# A minibinder against a PqqD family protein

A tyrosine on a strand of the target, a bacterial PqqD family protein, offers a binder two kinds of contact: an aromatic ring to pack against and a backbone to hydrogen-bond with. The starting design, a helical minibinder of 92 residues, uses both.

Target sequence: MIHPFTFRVSVAPDVLFQVMGEEAVMLNLKTELYLGLDAMGTRMWLLLTESPSIQLAYDSLLEEYDVEPARLERELNEFIDKLLEQSLIELGPGELSTSGMPR

Starting binder sequence: MSEKEKLKQEYTNTLLEFLALVRAGNGEIVQVAHVALAAKEDATDEEVEKALKEAIKMYEEAKKDSEKPAENIKKAKEKLEELEELLKKIKQ

Computed backbone of the complex, before any changes:
Amino acid sequence: MIHPFTFRVSVAPDVLFQVMGEEAVMLNLKTELYLGLDAMGTRMWLLLTESPSIQLAYDSLLEEYDVEPARLERELNEFIDKLLEQSLIELGPGELSTSGMPR
Amino acid sequence: MSEKEKLKQEYTNTLLEFLALVRAGNGEIVQVAHVALAAKEDATDEEVEKALKEAIKMYEEAKKDSEKPAENIKKAKEKLEELEELLKKIKQ
Repeated sequence: MIHPFTFRVSVAPDVLFQVMGEEAVMLNLKTELYLGLDAMGTRMWLLLTESPSIQLAYDSLLEEYDVEPARLERELNEFIDKLLEQSLIELGPGELSTSGMPR
Repeated sequence: MSEKEKLKQEYTNTLLEFLALVRAGNGEIVQVAHVALAAKEDATDEEVEKALKEAIKMYEEAKKDSEKPAENIKKAKEKLEELEELLKKIKQ
């Protein structure tokens, strides 16, 4: 699925995150499932959850990695889909904004 | 935070580090029911002990997997030893 990059990613409730070296794990206390992340997945997670929007995380990843823009876009969307499927993140608050749009 | 709460927090952090060392692969989803229960704030001592038993089982499976780096298996064993010591302190 392609997500609007103006959205913000937030960590879902009851999710534990631990970095070890360049890799990480996440444990969802509600589903009792864990997910392991390699070095690039860990960077994607950190940038997604610490950036004000998906767009800013994407721009940072493009700068950090020598990767084709279309390929990174697809991979980032697939990663976000995986995180949503596992209830590890939530998308917003662009969904909460009023109809008043800036130029 | 009480001493027991601090010990349980350290136990949970050490469990997560252990999980990182024995994980099956990038992005692979693994069920860890007892570890998840032990990580909750209201975990009982029995739940904490069951999490260690689950971790030991995961370690033994990882040890048999020739694709796991030997250094990660060594570090995972060290984390299990830390968990055993923490469990003794929690149950005192």

All structures and effects on binding described here are computed, not measured.

The tyrosine is target Y34. Binder L19, R23 and M58 lie against it, as do V30 and V32, whose loop pairs with the target strand backbone to backbone. Helix 1 of the binder crosses target Q18, M20 and V25, while helix 2 meets target L29 and E32. Each candidate is made from the running best, initially the starting design.

## Helix 1 and the leucine patch

Given L16Y + A39H, the first candidate is expected to fall far short of the running best in binding the target. Binder L16 originally rests on target L16, Q18 and L27, and binder A39 grazes a patch formed by target L16, L27 and L29. The candidate has no reliable bound arrangement. Both edits add bulky rings, so either may crowd the patch.

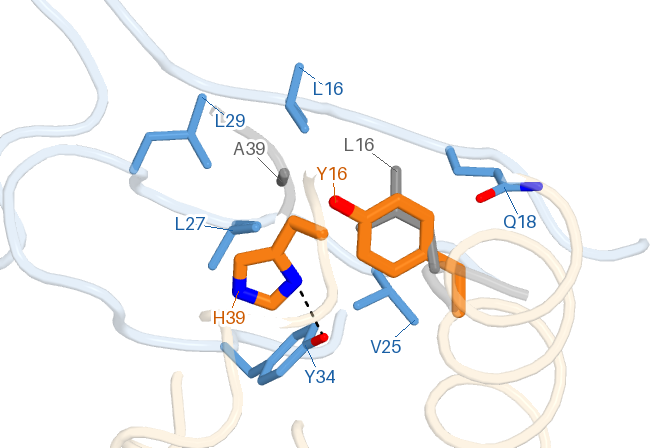
L16Y + A39H near target L16, Q18, L27 and L29, with old side chains in gray, new ones in orange and target residues in blue. Here and below, any dashes link polar atoms that lie close in one sampled model; only those that persist from model to model count as bonds in the text.

In silico, L19Q + L21V should sharply lower affinity for the target. The binder's L19 and L21 cover target Y34 and M20, respectively, and without them its placement is uncertain. Glutamine brings a polar amide to the ring and valine has less reach, so either could spoil hydrophobic packing.

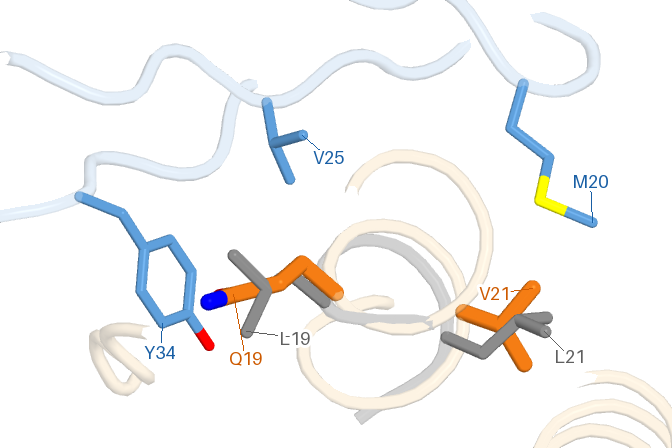
L19Q + L21V, superimposed on the earlier design's pose, with target M20, V25 and Y34.

The A39V variant is predicted to engage the target far less strongly than the running best does. Alanine only brushes the leucine patch, yet adding two methyl groups leaves no dependable model of the complex. This lone edit suggests that a light contact need not mean spare room.

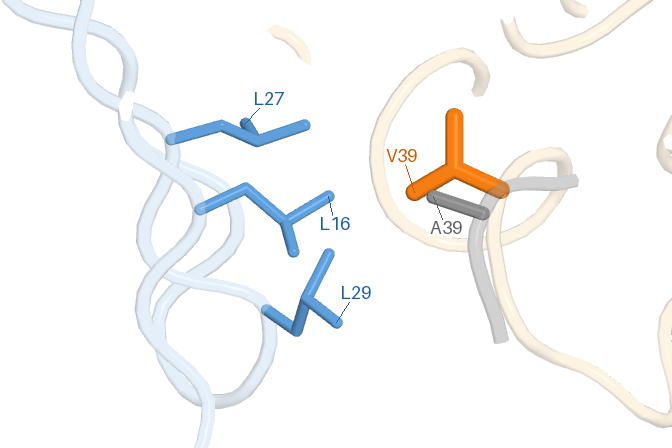
A39V beside target L16, L27 and L29.

## The strand-pairing loop and its flanks

With Q31S + A36M in place, predicted binding falls steeply. Binder Q31 hydrogen-bonds to target E32 and leans on target L33, while binder A36 sits against target L29 and E32. The new contacts cannot be established. Serine may be too short to replace glutamine, or methionine too long for the alanine's space.

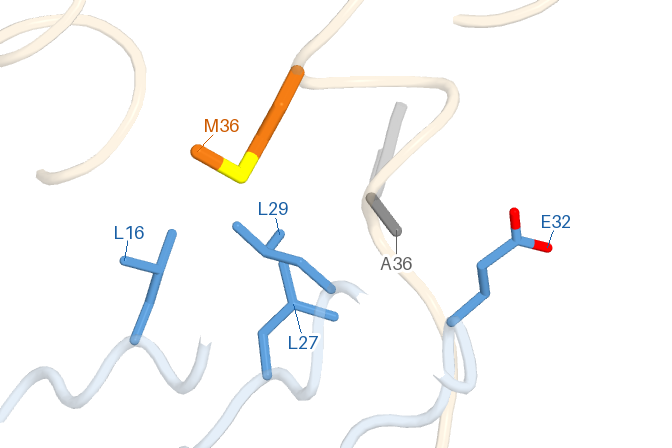
A36M, overlaid on the earlier design's pose, with target L27, L29 and E32.

When E17L + N26H is introduced into the running best, modelled binding is greatly weakened. Binder E17 lies along target Q18 and M20, and binder N26 hydrogen-bonds to the backbone and side chain of target D38. No convincing complex emerges after the edits. Histidine may fail to reproduce the amide's geometry, but its effect cannot be separated from leucine's.

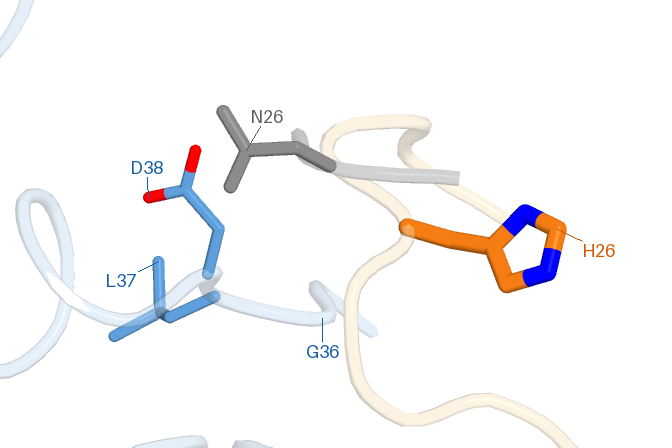
N26H beside target G36, L37 and D38.

Due to E17G + A39L, the computed interaction is severely undermined, and the binder's position is unresolved. Glycine removes the side chain that meets target Q18 and M20, and it tends to destabilize helices. Leucine enlarges binder position 39, as histidine and valine do, which again fits crowding at the leucine patch.

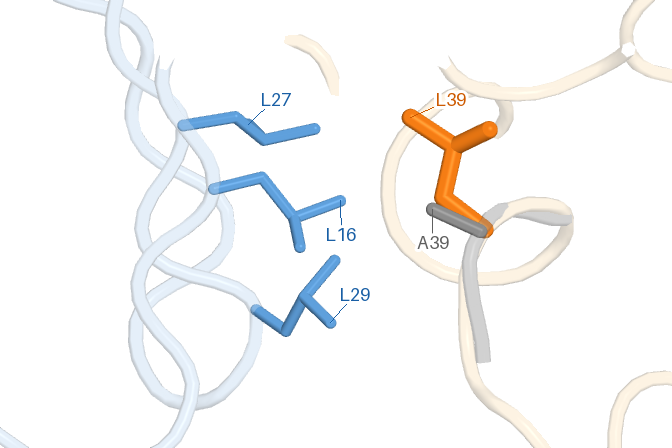
A39L facing target L16, L27 and L29.

Given I29P + A33E, the candidate is expected to surpass the running best by a wide margin. Binder I29 touches target L33, L35 and Q86, and proline keeps L33 and Q86. Binder E33, like the alanine before it, meets target E32, but now brings like charges together. Hydrogen bonds from binder N26 to the target D38 side chain and from binder G27 to target K82 disappear. These contacts do not explain the gain. Proline may stiffen the loop in a shape suited to strand pairing, though neither edit is tested alone. Both pass into the new running best.

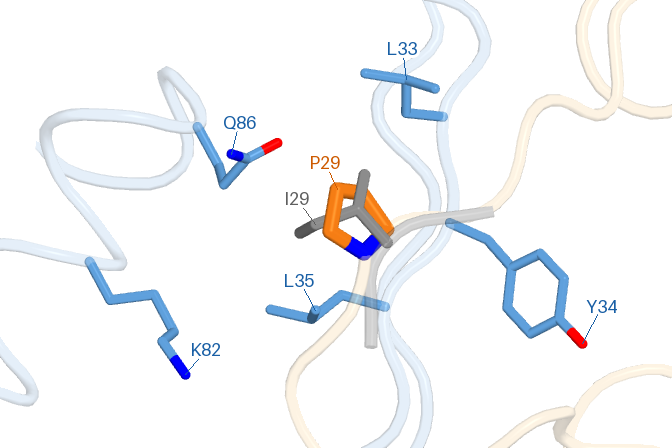
I29P among target L33, L35, K82 and Q86.

In silico, V32I + A36L should lower affinity greatly. Binder V32 pairs with the backbone of target E32 and touches target Y34, while binder A36 abuts that same glutamate. The edited binder cannot be placed with confidence. Isoleucine can make the same backbone bonds as valine, so added bulk at one or both positions is a likelier cause.

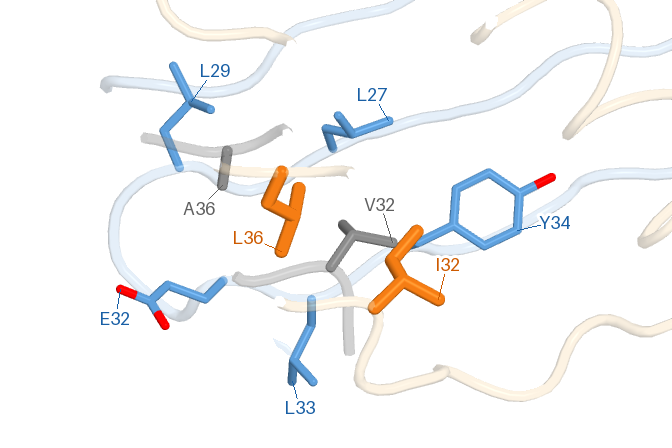
V32I + A36L with target L29, E32, L33 and Y34.

The A24K variant is predicted to engage the target about as strongly as the running best does. Alanine in this loop position skims target Y34, and lysine makes no lasting contact with the target. Apparently little is lost or gained, and the edit is not kept.

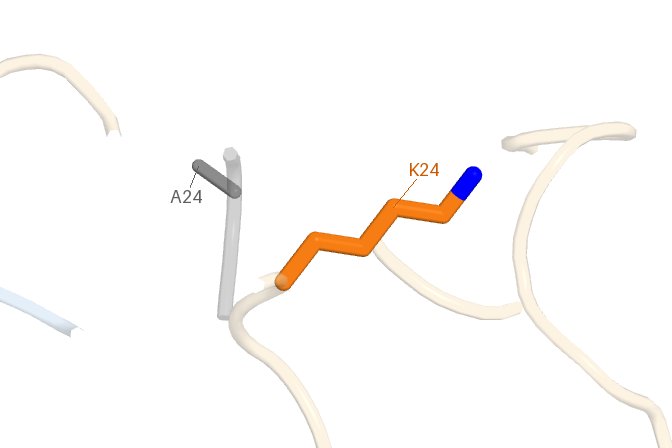
A24K, with the old binder superimposed on the new pose and no target residue near enough to draw.

With L19T + Q31H in place, computed binding falls a long way. Binder T19 still touches target Y34. Binder H31 stays against target E32 and L33, but hydrogen-bonds to the glutamate's side chain instead of its backbone. Along helix 1, binder L16 leaves target L16 and Q18 for Y34, and binder A20 loses target V25 while gaining a backbone hydrogen bond to target Y34. The helix seems to settle differently, with new contacts that do not repay the lost ones.

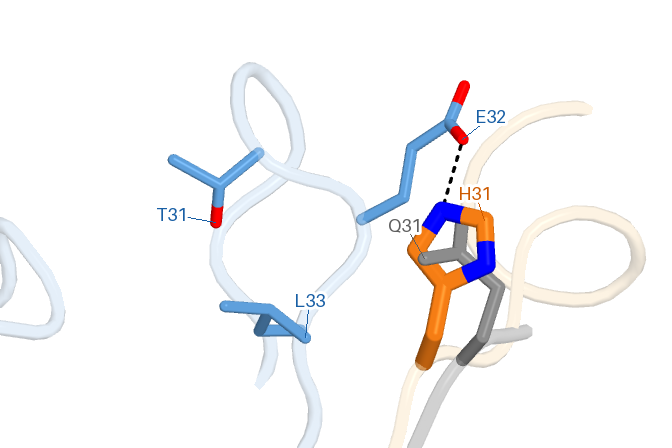
Q31H next to target T31, E32 and L33.

## The helices across the target's strands

When T12I + L19W is introduced into the running best, predicted binding is much weakened. Binder T12 scarcely reaches target L16, whereas binder L19 lies against target Y34. No trustworthy pose remains. Both edits add hydrophobic surface, but tryptophan may be too large for the space beside the tyrosine.

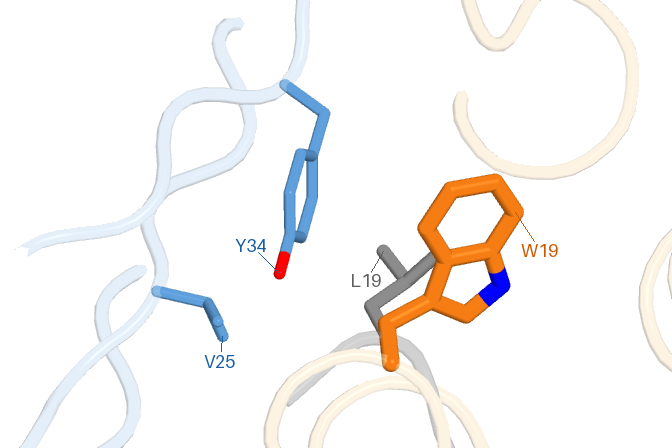
L19W beside target V25 and Y34.

Due to E17N + A24P, the modelled interaction is reinforced. Binder N17 retains the glutamate's contact with target M20, and its amide adds a hydrogen bond to target Q18. Binder P24, like alanine, hardly meets target Y34. Elsewhere, the backbone of binder L19 gains a hydrogen bond to that tyrosine, and binder A36 regains target L29. The new bonds or a more rigid loop could account for the gain, and both edits are carried forward.

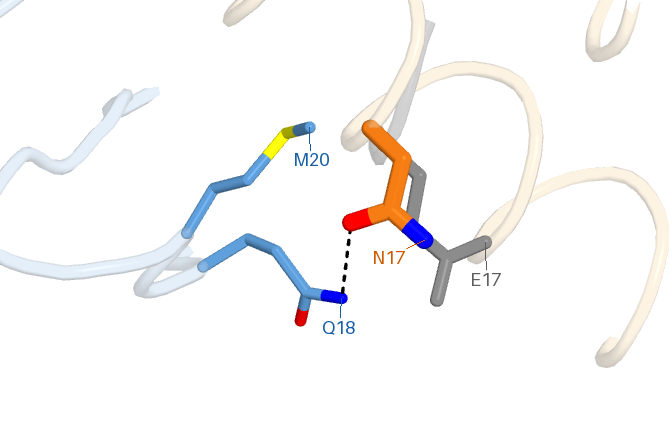
E17N with target Q18 and M20.

Given Q31F + K40W, the candidate is expected to bind far more weakly than the running best, and its pose is uncertain. Phenylalanine cannot make the hydrogen bonds that binder Q31 offers target E32. Tryptophan puts a rigid ring system where the flexible binder K40 rests on target L29. Either change could be responsible.

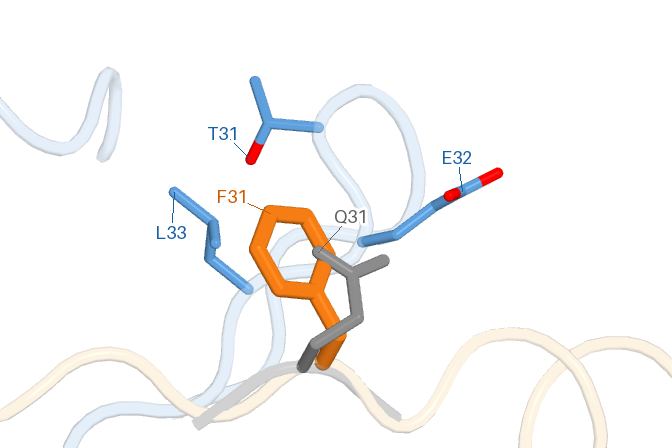
Q31F alongside target T31, E32 and L33.

In silico, A20I should raise affinity for the target. Binder A20 touches target M20 and V25. Isoleucine keeps both and extends to target E23 and A24, while binder L19 now reaches target V25 too. Here the gain belongs to a single edit, probably because the larger hydrophobic side chain fills space that alanine leaves open over the strands. This candidate becomes the running best.

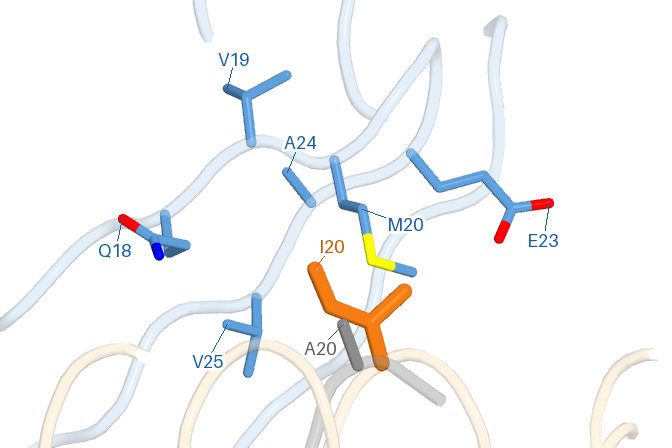
A20I among target M20, E23, A24 and V25.

The N17K variant is computed to engage the target about as strongly as the running best does. Lysine lies along target Q18 and M20 without the asparagine's hydrogen bond, and the backbone of binder N13 also loses its bond to target Q18. These bonds appear dispensable, perhaps because water is a comparable partner. The running best keeps N17.

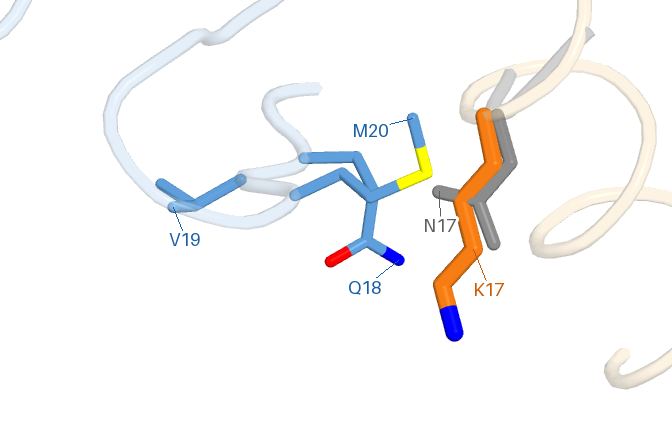
N17K near target Q18, V19 and M20.

With L19Y + P24V in place, predicted binding drops sharply. Binder Y19 still meets target Y34, but loses the leucine's backbone hydrogen bond to it and the contact with target V25. Binder V24 lacks even the proline's faint touch on target Y34. Binder N13, L16 and R23 also lose contacts with target Q18, L16 and Y34, respectively. The larger ring may displace helix 1, or removing proline may loosen the loop.

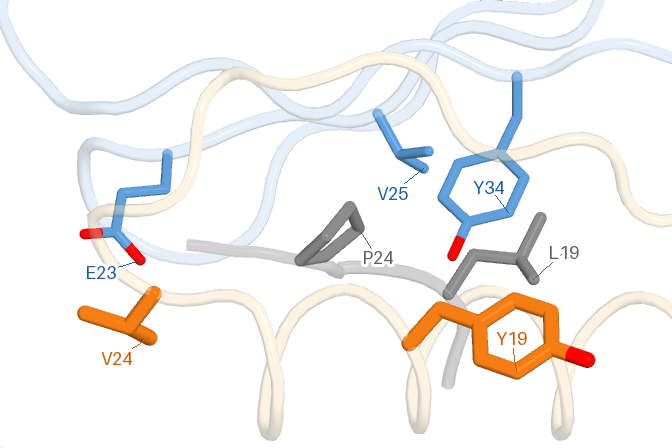
L19Y + P24V with target E23, V25 and Y34.

When N17E + E82K is introduced into the running best, modelled binding is left essentially unchanged. Binder E17 keeps target M20, but the hydrogen bonds from binder positions 13 and 17 to target Q18 are lost. Binder position 82, in helix 4, has no persistent target contact with either side chain. Neither edit is kept. That glutamate can return hints that A24P matters in the earlier E17N + A24P pair, although no candidate isolates it.

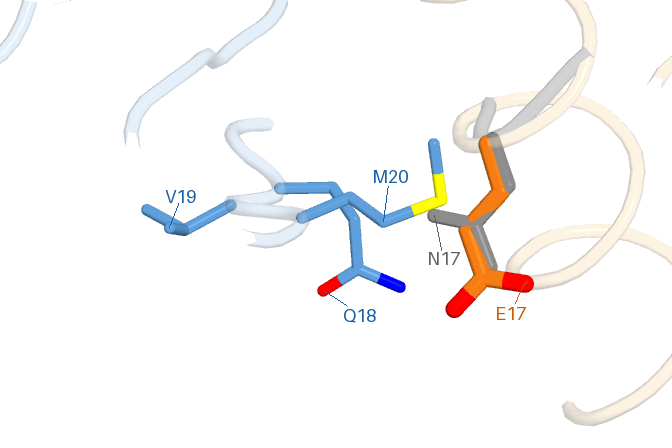
N17E beside target Q18, V19 and M20.

## The whole interface

The best design overall carries E17N + A20I + A24P + I29P + A33E. It is predicted to bind far better than the starting design, and its interface is modelled with confidence.

Final binder sequence: MSEKEKLKQEYTNTLLNFLILVRPGNGEPVQVEHVALAAKEDATDEEVEKALKEAIKMYEEAKKDSEKPAENIKKAKEKLEELEELLKKIKQ

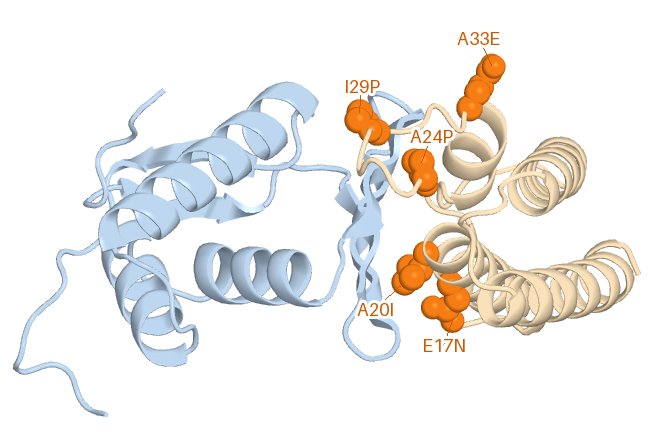
The final complex, with the target in pale blue, the binder in pale orange and side chains that differ from the start as orange spheres.

The predictions favor an aliphatic face on helix 1, with binder L16 at the leucine patch, L19 against target V25 and Y34, I20 spanning target M20 and V25, and L21 beside target M20. Isoleucine at position 20 has the most direct support. Binder position 17 accepts asparagine, lysine or glutamate.

In the favored loop, binder V30 and V32 pair with the backbone of target Y34 and E32, binder Q31 supplies an amide to the backbone of target E32, and binder R23 forms a salt bridge with target E23. Prolines at binder positions 24 and 29 accompany predicted gains, each alongside another edit.

The predictions disfavor enlarging binder A39. With less certainty, because the edits come in pairs, they also argue against bulk at binder position 36, polar or aromatic replacements for binder L19, and giving up binder Q31. Added hydrophobic volume appears to suit the surface between target M20 and V25, while the binder's alanines near target L29 are best left small.